# An antibody Fv against a DUF2829 domain-containing protein

The starting design was an antibody Fv set against two neighboring stretches of strand and loop on a DUF2829 domain-containing protein from Eubacteriales. All structures and binding effects described here were predicted by a model, and none was measured in an experiment.

Target sequence: MQQVLIIPVLLEERRMRPYSTYLSYKNIEQRMIHMTFEQILPELKAGKKVIRNGWSGAELYVKLVGEGQHDGEKLNPYFLINVSGEGYTVFSPTVCDILADDWKIIE

Starting design: VH: QVHLVQSGAEVKKPGASVKVSCKASGYTFTNAEMHWVRQAPGQRLEWMGWIDLEDGIIRYSQKFQDRVTITRDTSASTAYMELSSLRSEDTAVYYCALNIFYGSGTISVIWGQGTMVTVSS VL: DIVMTQSPDSLAVSLGERATINCKSSQNLLNPITGRQKLAWYQQKPGQPPKLLFYWASNRASGVPDRFSGSGSGTDFTLTISSLQAEDVAVYYCHQSLTGLDTFGGGTKVEIK

Structure prediction before any mutation:
């Protein structure tokens, strides 16, 4: 479904007028990163990494760490964010993050 | 315990390219970035770019983005910086620097010994 | 691009006296996602690679003597050497990593008066 989600958007933009098609073509990269949290959450669960397009650039990705063990203690799942110059930090999505539509899959 | 060893000094003519290697030994796989920084004689430090060693995400300085290529070979624990279309003002010592991020919130930065690149006719 | 401005360019201080180095950034260096001030300090002695002194403005790197302190927030940051020693003669650089496109300050040369 991941490639199918991108293809329908690209096909619709190809029907635009010639000048609009040029602008849409230059923005195809932006359309490929226009996902909701709902859409990327299964990808996080599958081990993929995601970011928001609106972040400043130091934020490299968010990933999900699954249930595990540490010194014999069970660990509940949580998100990590990798930030340039800081490394990993626990990521607690805000309501704005959960409702955002500028999520992108990194791999 | 972690050490960075860079390739040896180079003398190049204008218009050529140079590729500097930086091998990490004693490095245990962790969240880390390899940075490239240069310093012309008597001048300030100048940041060129970095690569995330875990997943290969790269960022370049706007000044160098058209001429610099940073890569890594994970199996060899080695990063590379290639600078093309060399000019005399590219004469500098080129450093690699490894930023290691620990879960405790501690950062370690290990610098290579530097590689002198001289560009002259 | 974030401009990092250090002052003074050079500083002569008597042994045992306080040295104060200032760094001003063109933008606030606070990362609102992590709460960290994305400012570091480096020391570079002649003929040597730089050495990290402080990260995130005030976090001391391993092996850095207690006479060094880093402080500040937002756009204004300070590195202080409370009692200058002979081995502290070096060029000091501030560095920002807020956007993932890093920049260094111009450096401050510290000498013994």
């Amino acid at each position: 479904m991941q490639q199918v989600l991108i293809i329908p958007v690209l096909l619709e933009e190809r029907r635009m007028r010639p000048y609009s098609t040029y602008l849409s073509y230059k923005n195809i990269e932006q359309r490929m990163i226009h996902m909701t949290f709902e859409q990327i959450l299964p990808e996080l669960k599958a081990g993929k990494k995601v970011i928001r397009n609106g972040w400043s650039g130091a934020e490299l990705y968010v990933k999900l760490v699954g249930e595990g063990q540490h010194d014999g203690e069970k660990l509940n799942p949580y998100f990590l964010i990798n930030v340039s110059g800081e490394g990993y930090t626990v990521f607690s999505p805000t309501v704005c993050d959960i409702l955002a539509d500028d999520w992108k899959i990194i791999e | 315990q972690v050490h960075l060893v860079q390739s040896g000094a180079e003398v190049k003519k204008p218009g050529a390219s140079v590729k500097v290697s930086c091998k990490a030994s004693g490095y245990t796989f962790t969240n880390a970035e390899m940075h490239w920084v240069r310093q012309a004689p008597g001048q300030r430090l100048e940041w060129m770019g970095w690569i995330d060693l875990e997943d290969g995400i790269i960022r370049y300085s706007q000044k160098f983005q058209d001429r610099v290529t940073i890569t890594r070979d994970t199996s060899a624990s080695t990063a590379y910086m290639e600078l093309s279309s060399l000019r005399s003002e590219d004469t500098a010592v080129y450093y690699c620097a490894l930023n290691i991020f620990y879960g405790s919130g501690t950062i370690s930065v290990i610098w290579g010994q530097g590689t002198m690149v001289t560009v002259s006719s | 691009d974030i401009v990092m401005t250090q002052s003074p360019d050079s500083l002569a201080v008597s042994l045992g006296e306080r040295a104060t180095i200032n760094c001003k950034s063109s933008q606030n260096l606070l990362n609102p996602i992590t709460g960290r001030q994305k400012l570091a300090w480096y020391q570079q002695k002649p003929g040597q690679p730089p050495k990290l002194l402080f990260y995130w403005a005030s976090n001391r790197a391993s092996g850095v003597p207690d006479r060094f302190s880093g402080s500040g927030s937002g756009t204004d940051f300070t590195l202080t050497i409370s009692s200058l020693q002979a081995e502290d003669v070096a060029v000091y650089y501030c560095h920002q990593s807020l956007t993932g496109l890093d920049t260094f300050g111009g450096g401050t040369k510290v000498e013994i008066k």

Numbering runs sequentially along each chain, and antibody residues are labeled heavy or light.

The light chain surrounded target Glu86. Light Arg36 and Lys38 formed salt bridges with it, light Asn31 and Thr34 gave it hydrogen bonds, and light Trp56 lay against it. Light Ile33 rested on target Trp55 and Glu59, while light Thr99 paired backbone to backbone with target Ala58.

Heavy Phe101 covered target Gly85 through Gly87. Heavy Trp50 and Ile57 met target Leu60, and heavy Asp52, Glu54 and Asp55 made polar contacts nearby.

## The light chain loops and the tip of the target turn

Trial 1 introduced light Thr34Trp, and predicted binding was far weaker than for the starting design. The threonine had both touched and hydrogen-bonded to target Glu86. An indole may be too bulky for this spot, but the variant could not be placed reliably, so its contacts were unknown.

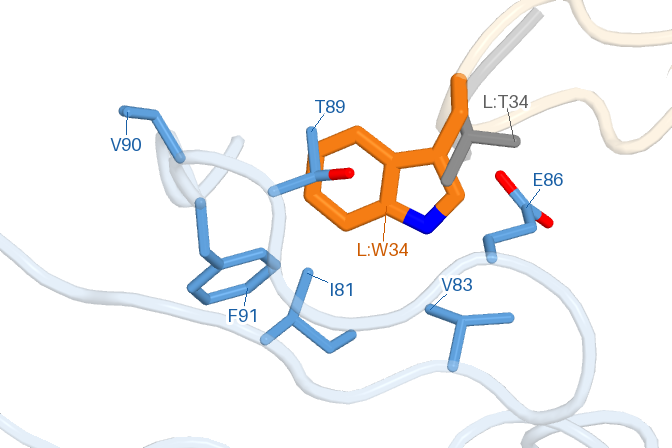
Light Thr34Trp is laid onto the earlier pose, with the old side chain in gray, the new one in orange, and target residues including Val83, Glu86 and Thr89 in blue. Here and below, any dashes link polar atoms that lie close in one sampled model; some don't hold up in repeat predictions, and the text doesn't count them.

Trial 2 combined light Asn31Ser with light Arg36Leu and scored far below the starting design. The asparagine had hydrogen-bonded to target Glu59 and Glu86, and the arginine had engaged target Glu86 and Thr89. Serine has less reach and leucine cannot form a salt bridge, but with two mutations and no trustworthy pose, the cause stayed uncertain.

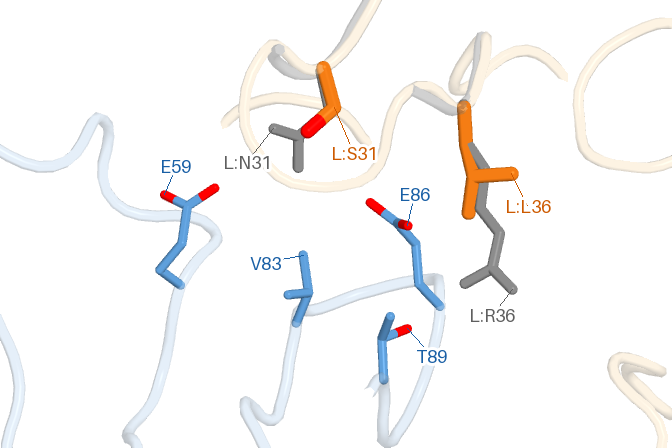
Light Asn31Ser and Arg36Leu are laid onto the earlier pose beside target Glu59, Val83, Glu86 and Thr89.

With light Leu98Gly in trial 3, predicted binding improved, making this the best design so far. The leucine had only grazed target Ser56 and Ala58, whereas the glycine backbone hydrogen-bonded to Ser56. Light Ile33 gained packing against target Ile81 and Phe91, although hydrogen bonds from heavy Glu33 to target Ser84 and light Asn31 to target Glu86 disappeared. Glycine's flexibility may have let the light chain loops settle more closely.

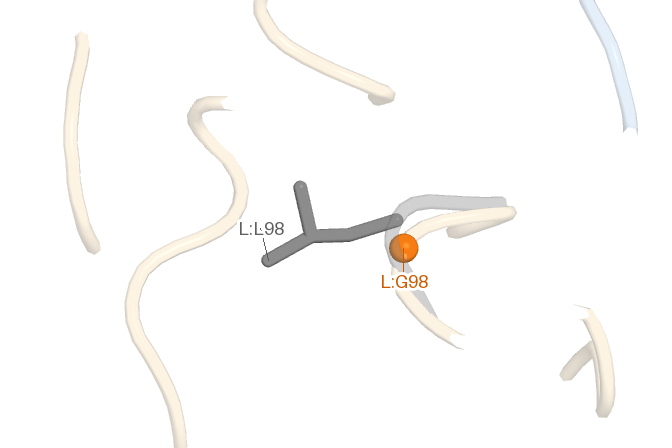
Light Leu98Gly is shown with no target residue near enough to draw.

In trial 4, heavy Phe101Asn and light Thr99Tyr were predicted to diminish binding sharply. The asparagine bonded to the backbone of target Glu86 but, of the ring's packing partners, kept only target Gly87. The tyrosine leaned on target Ser56, and the backbone bond to target Ala58 was gone. The antibody also shifted and shed other heavy chain contacts, a change either mutation could have caused.

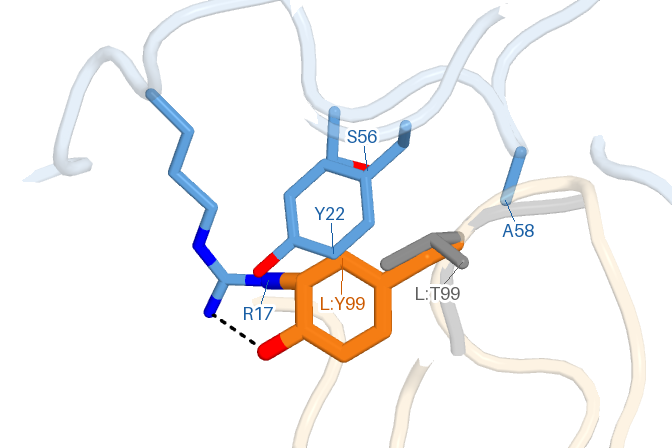
Light Thr99Tyr appears near target Arg17, Tyr22, Ser56 and Ala58, with the old binder laid onto the new pose.

Trial 5 paired heavy Phe101Pro with light Lys38Arg and scored below the best design so far. Both replacements kept their predecessors' contacts, including the salt bridge to target Glu86, so the cost may have been indirect. Despite gains elsewhere, light Ile33 left target Phe91, and hydrogen bonds from light Arg36 to target Thr89 and light Trp56 to target Gly85 were lost.

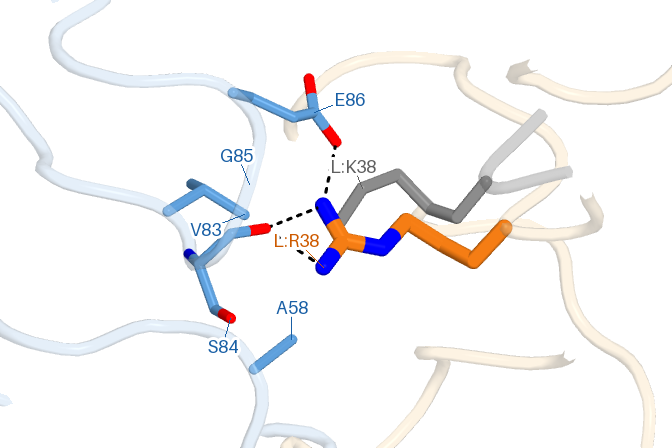
Light Lys38Arg is shown with target Ala58 and Val83 through Glu86.

Light Thr34Lys, in trial 6, reduced predicted binding. A lysine near target Glu86 might be expected to form a salt bridge, but this one lay against target Thr89 and gave up the threonine's hold on the glutamate. Light Ile33 also lost target Phe91, and light Arg36 its bond to target Thr89, suggesting that the longer side chain disturbed its neighbors.

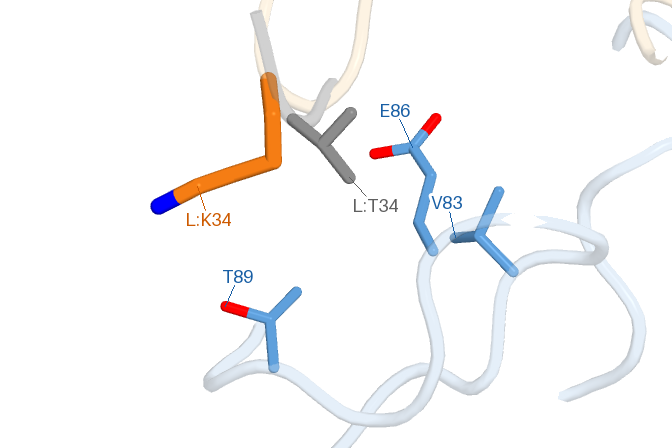
Light Thr34Lys is shown beside target Val83, Glu86 and Thr89.

## Heavy CDR2 and the light chain contacts

Trial 7 made heavy Asp52Asn, and predicted binding was stronger, so the mutation joined light Leu98Gly in the best design so far. The aspartate had hydrogen-bonded to target Asn82, which the asparagine merely brushed, so the contacts did not explain the gain. One possibility is that removing a charge eased repulsion near heavy Glu54 and Asp55.

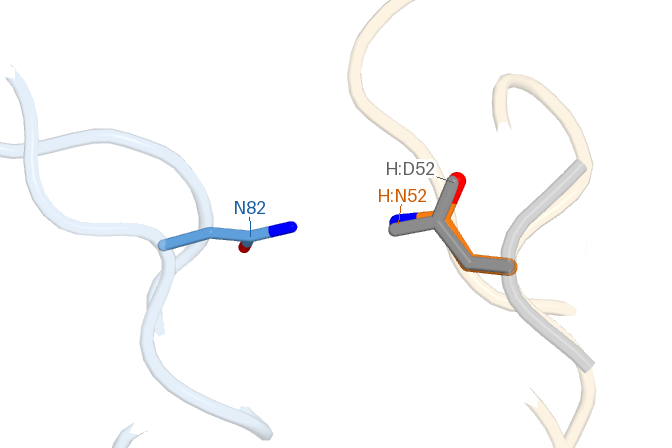
Heavy Asp52Asn is shown beside target Asn82.

Predicted binding was weaker with light Arg36Ile and light Gly100Ser in trial 8. Isoleucine still touched target Glu86 but could supply neither the salt bridge nor the hydrogen bond to target Thr89. The serine bonded to the backbone of target Gly57, which the glycine had hardly reached, while light Thr99 lost its bond to target Ala58. The new bond apparently did not repay these losses.

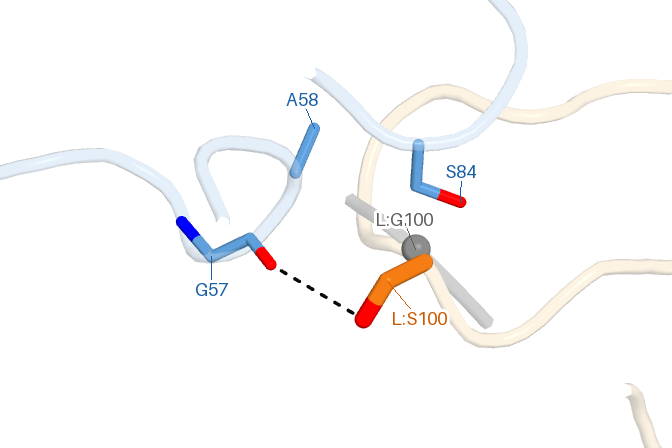
Light Gly100Ser is shown with target Gly57, Ala58 and Ser84.

Trial 9, light Ile33Thr, greatly reduced predicted binding. The isoleucine had nestled among target Trp55, Glu59, Ile81 and Phe91, a largely hydrophobic patch. Threonine offered only a hydrogen bond to target Glu59, and the antibody moved. A smaller, polar side chain probably could not replace that buried nonpolar surface.

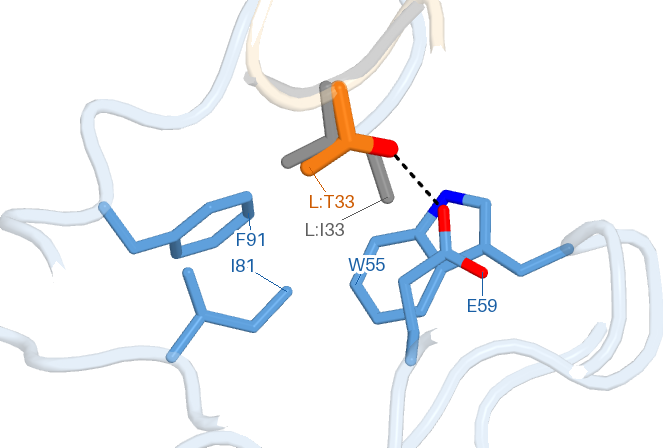
Light Ile33Thr appears among target Trp55, Glu59, Ile81 and Phe91, with the old binder laid onto the new pose.

In trial 10, light Thr34Gln scored far below the best design so far. Where threonine had held target Glu86, glutamine touched and hydrogen-bonded to target Thr89. Light Arg36 lost its own bond to that residue, and light Trp56 its bond to target Gly85. The longer amide seemed to overshoot the glutamate and compete with a neighbor.

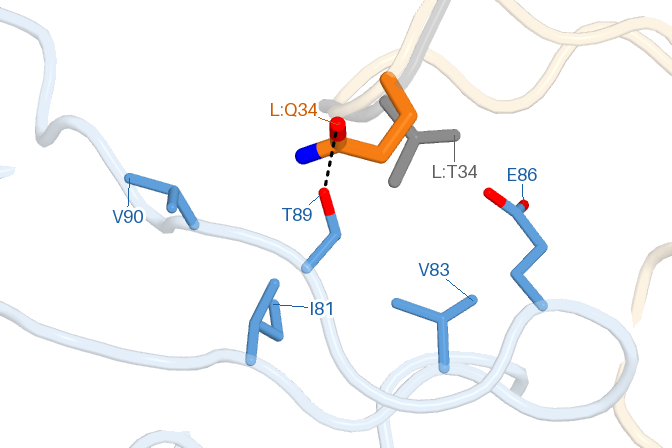
Light Thr34Gln is shown with target residues including Val83, Glu86 and Thr89.

Trial 11 combined heavy Phe101Pro with light Asn31Leu and left predicted binding essentially unchanged, so neither was kept. Proline retained packing against target Glu86 and Gly87, though not Gly85. Leucine exchanged a hydrogen bond to target Glu59 for packing against target Ala58 and Glu59. Other contacts came and went, including the loss of the bond from light Arg36 to target Thr89, which was therefore unlikely to be essential on its own.

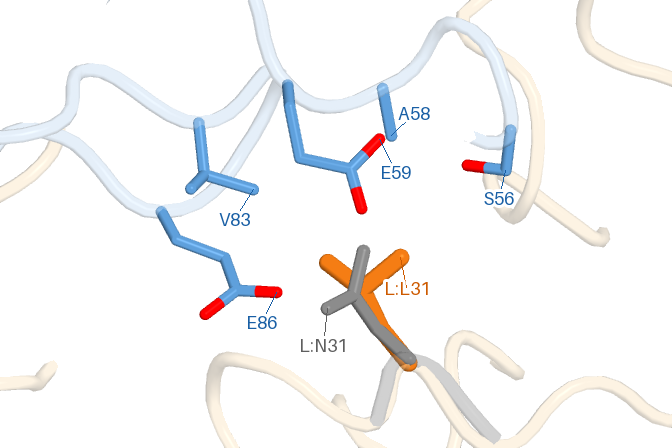
Light Asn31Leu appears near target residues including Ala58, Glu59 and Glu86, with the old binder laid onto the new pose.

Heavy Trp50Thr and light Gly98Ile, in trial 12, scored about level with the best design so far and were not carried forward. Threonine lost the tryptophan's contacts with target Leu60 and Ser84, while isoleucine, like glycine in this comparison, only skimmed the target. New contacts may have compensated: heavy Asn52 reached target Leu60, and heavy Glu33 and Asp55 bonded to target Ser84 and Asn82, respectively.

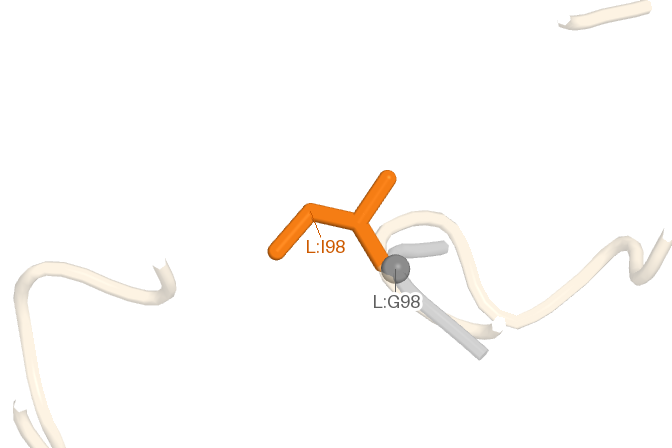
Light Gly98Ile is shown with no target residue close enough to include.

## Light CDR1 and the CDR3 loops

Light Thr34Asn, in trial 13, made the design much less likely to bind, by the model. Asparagine preserved the hydrogen bond to target Glu86 but not the packing. Light Asn31 switched from target Glu59 to Glu86, and light Ile33 came away from target Ile81 and Phe91. Threonine's compact, branched shape thus seemed to matter beyond its hydrogen bond.

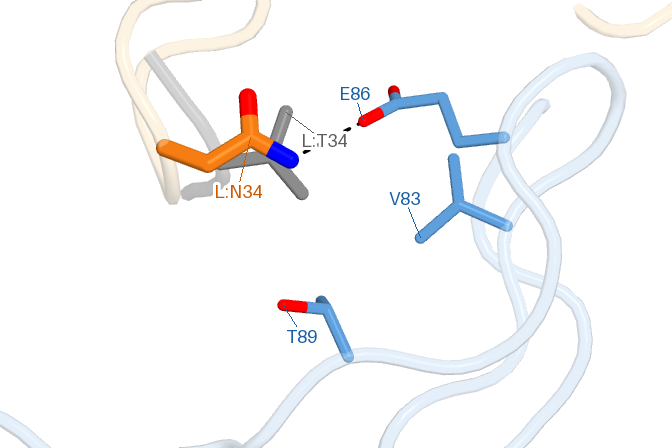
Light Thr34Asn is shown beside target Val83, Glu86 and Thr89.

Trial 14 brought heavy Gly103Ser and light Ser97Asp, which together were predicted to boost binding and entered the best design so far. Heavy position 103 had no lasting target contact before or after, and light position 97 stayed at the fringe of target Ala58, Ser84 and Gly85. Light Trp56 lost its bond to target Gly85. Nothing in these contacts accounted for the gain, and neither mutation could be credited alone.

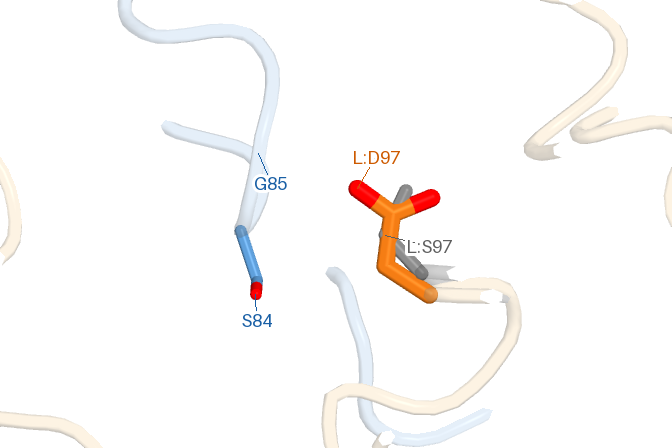
Light Ser97Asp is shown near target Ser84 and Gly85.

With heavy Asn99Asp and light Thr99Val in trial 15, predicted binding was far weaker. The asparagine had scarcely met target Gly85, whereas the aspartate formed a salt bridge with target Arg15 in an altered pose. The valine made no stable contact, forfeiting the backbone bond to target Ala58, and heavy Trp50 and Ile57 each lost some packing. The new charge pair apparently could not offset the wider disruption.

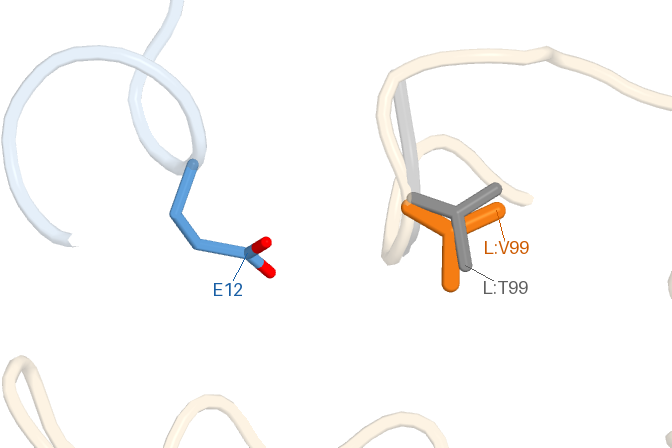
Light Thr99Val appears near target Glu12, with the old binder laid onto the new pose.

In trial 16, light Thr34Gly reduced predicted binding steeply. The threonine had hydrogen-bonded to target Glu86 and by then lay against both it and target Thr89, but glycine held on to neither. Light Ile33, light Arg36 and heavy Ile57 also lost contacts, suggesting that the threonine helped seat the surrounding interface.

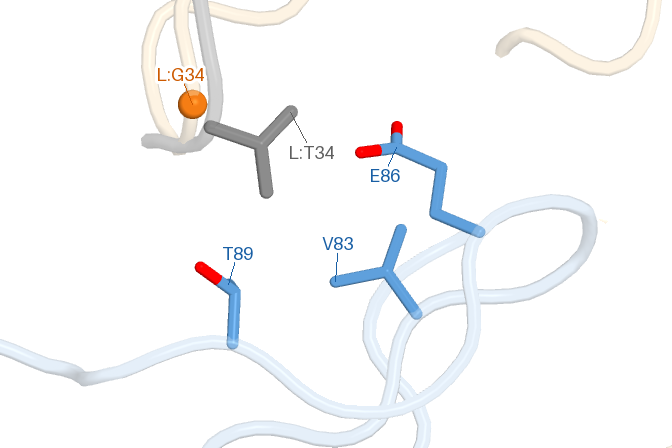
Light Thr34Gly is shown beside target Val83, Glu86 and Thr89.

## The whole interface

The best design overall came from trial 14 and carried light Leu98Gly, heavy Asp52Asn, heavy Gly103Ser and light Ser97Asp. Its predicted binding was far stronger than that of the starting design, and its interface was modelled with confidence.

Final design: VH: QVHLVQSGAEVKKPGASVKVSCKASGYTFTNAEMHWVRQAPGQRLEWMGWINLEDGIIRYSQKFQDRVTITRDTSASTAYMELSSLRSEDTAVYYCALNIFYSSGTISVIWGQGTMVTVSS VL: DIVMTQSPDSLAVSLGERATINCKSSQNLLNPITGRQKLAWYQQKPGQPPKLLFYWASNRASGVPDRFSGSGSGTDFTLTISSLQAEDVAVYYCHQDGTGLDTFGGGTKVEIK

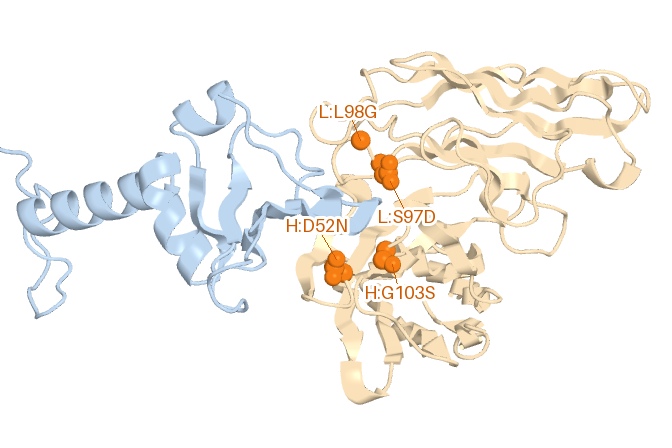
The final complex shows the target in pale blue and the binder in pale orange, with side chains that differ from the start as orange spheres.

The predictions favored a binder that enclosed target Glu86 with positive side chains at light 36 and 38 and threonine at light 34, where tryptophan, lysine, glutamine, asparagine and glycine all scored lower. They also favored hydrophobic isoleucine at light 33, against target Trp55, Ile81 and Phe91, and an intact backbone bond from light Thr99 to target Ala58. Evidence for light 36, 38 and 99 came only from paired mutations.

Heavy Trp50 and Phe101 supplied packing, though each could be replaced in one combination at no clear predicted cost. The gains came at the margins, from glycine at light 98, a neutral amide at heavy 52, and heavy Ser103 together with light Asp97. By the model, the changes to avoid were reshaping light Thr34, making light 33 small and polar, and combinations that removed the charge of light Arg36 or replaced light Thr99.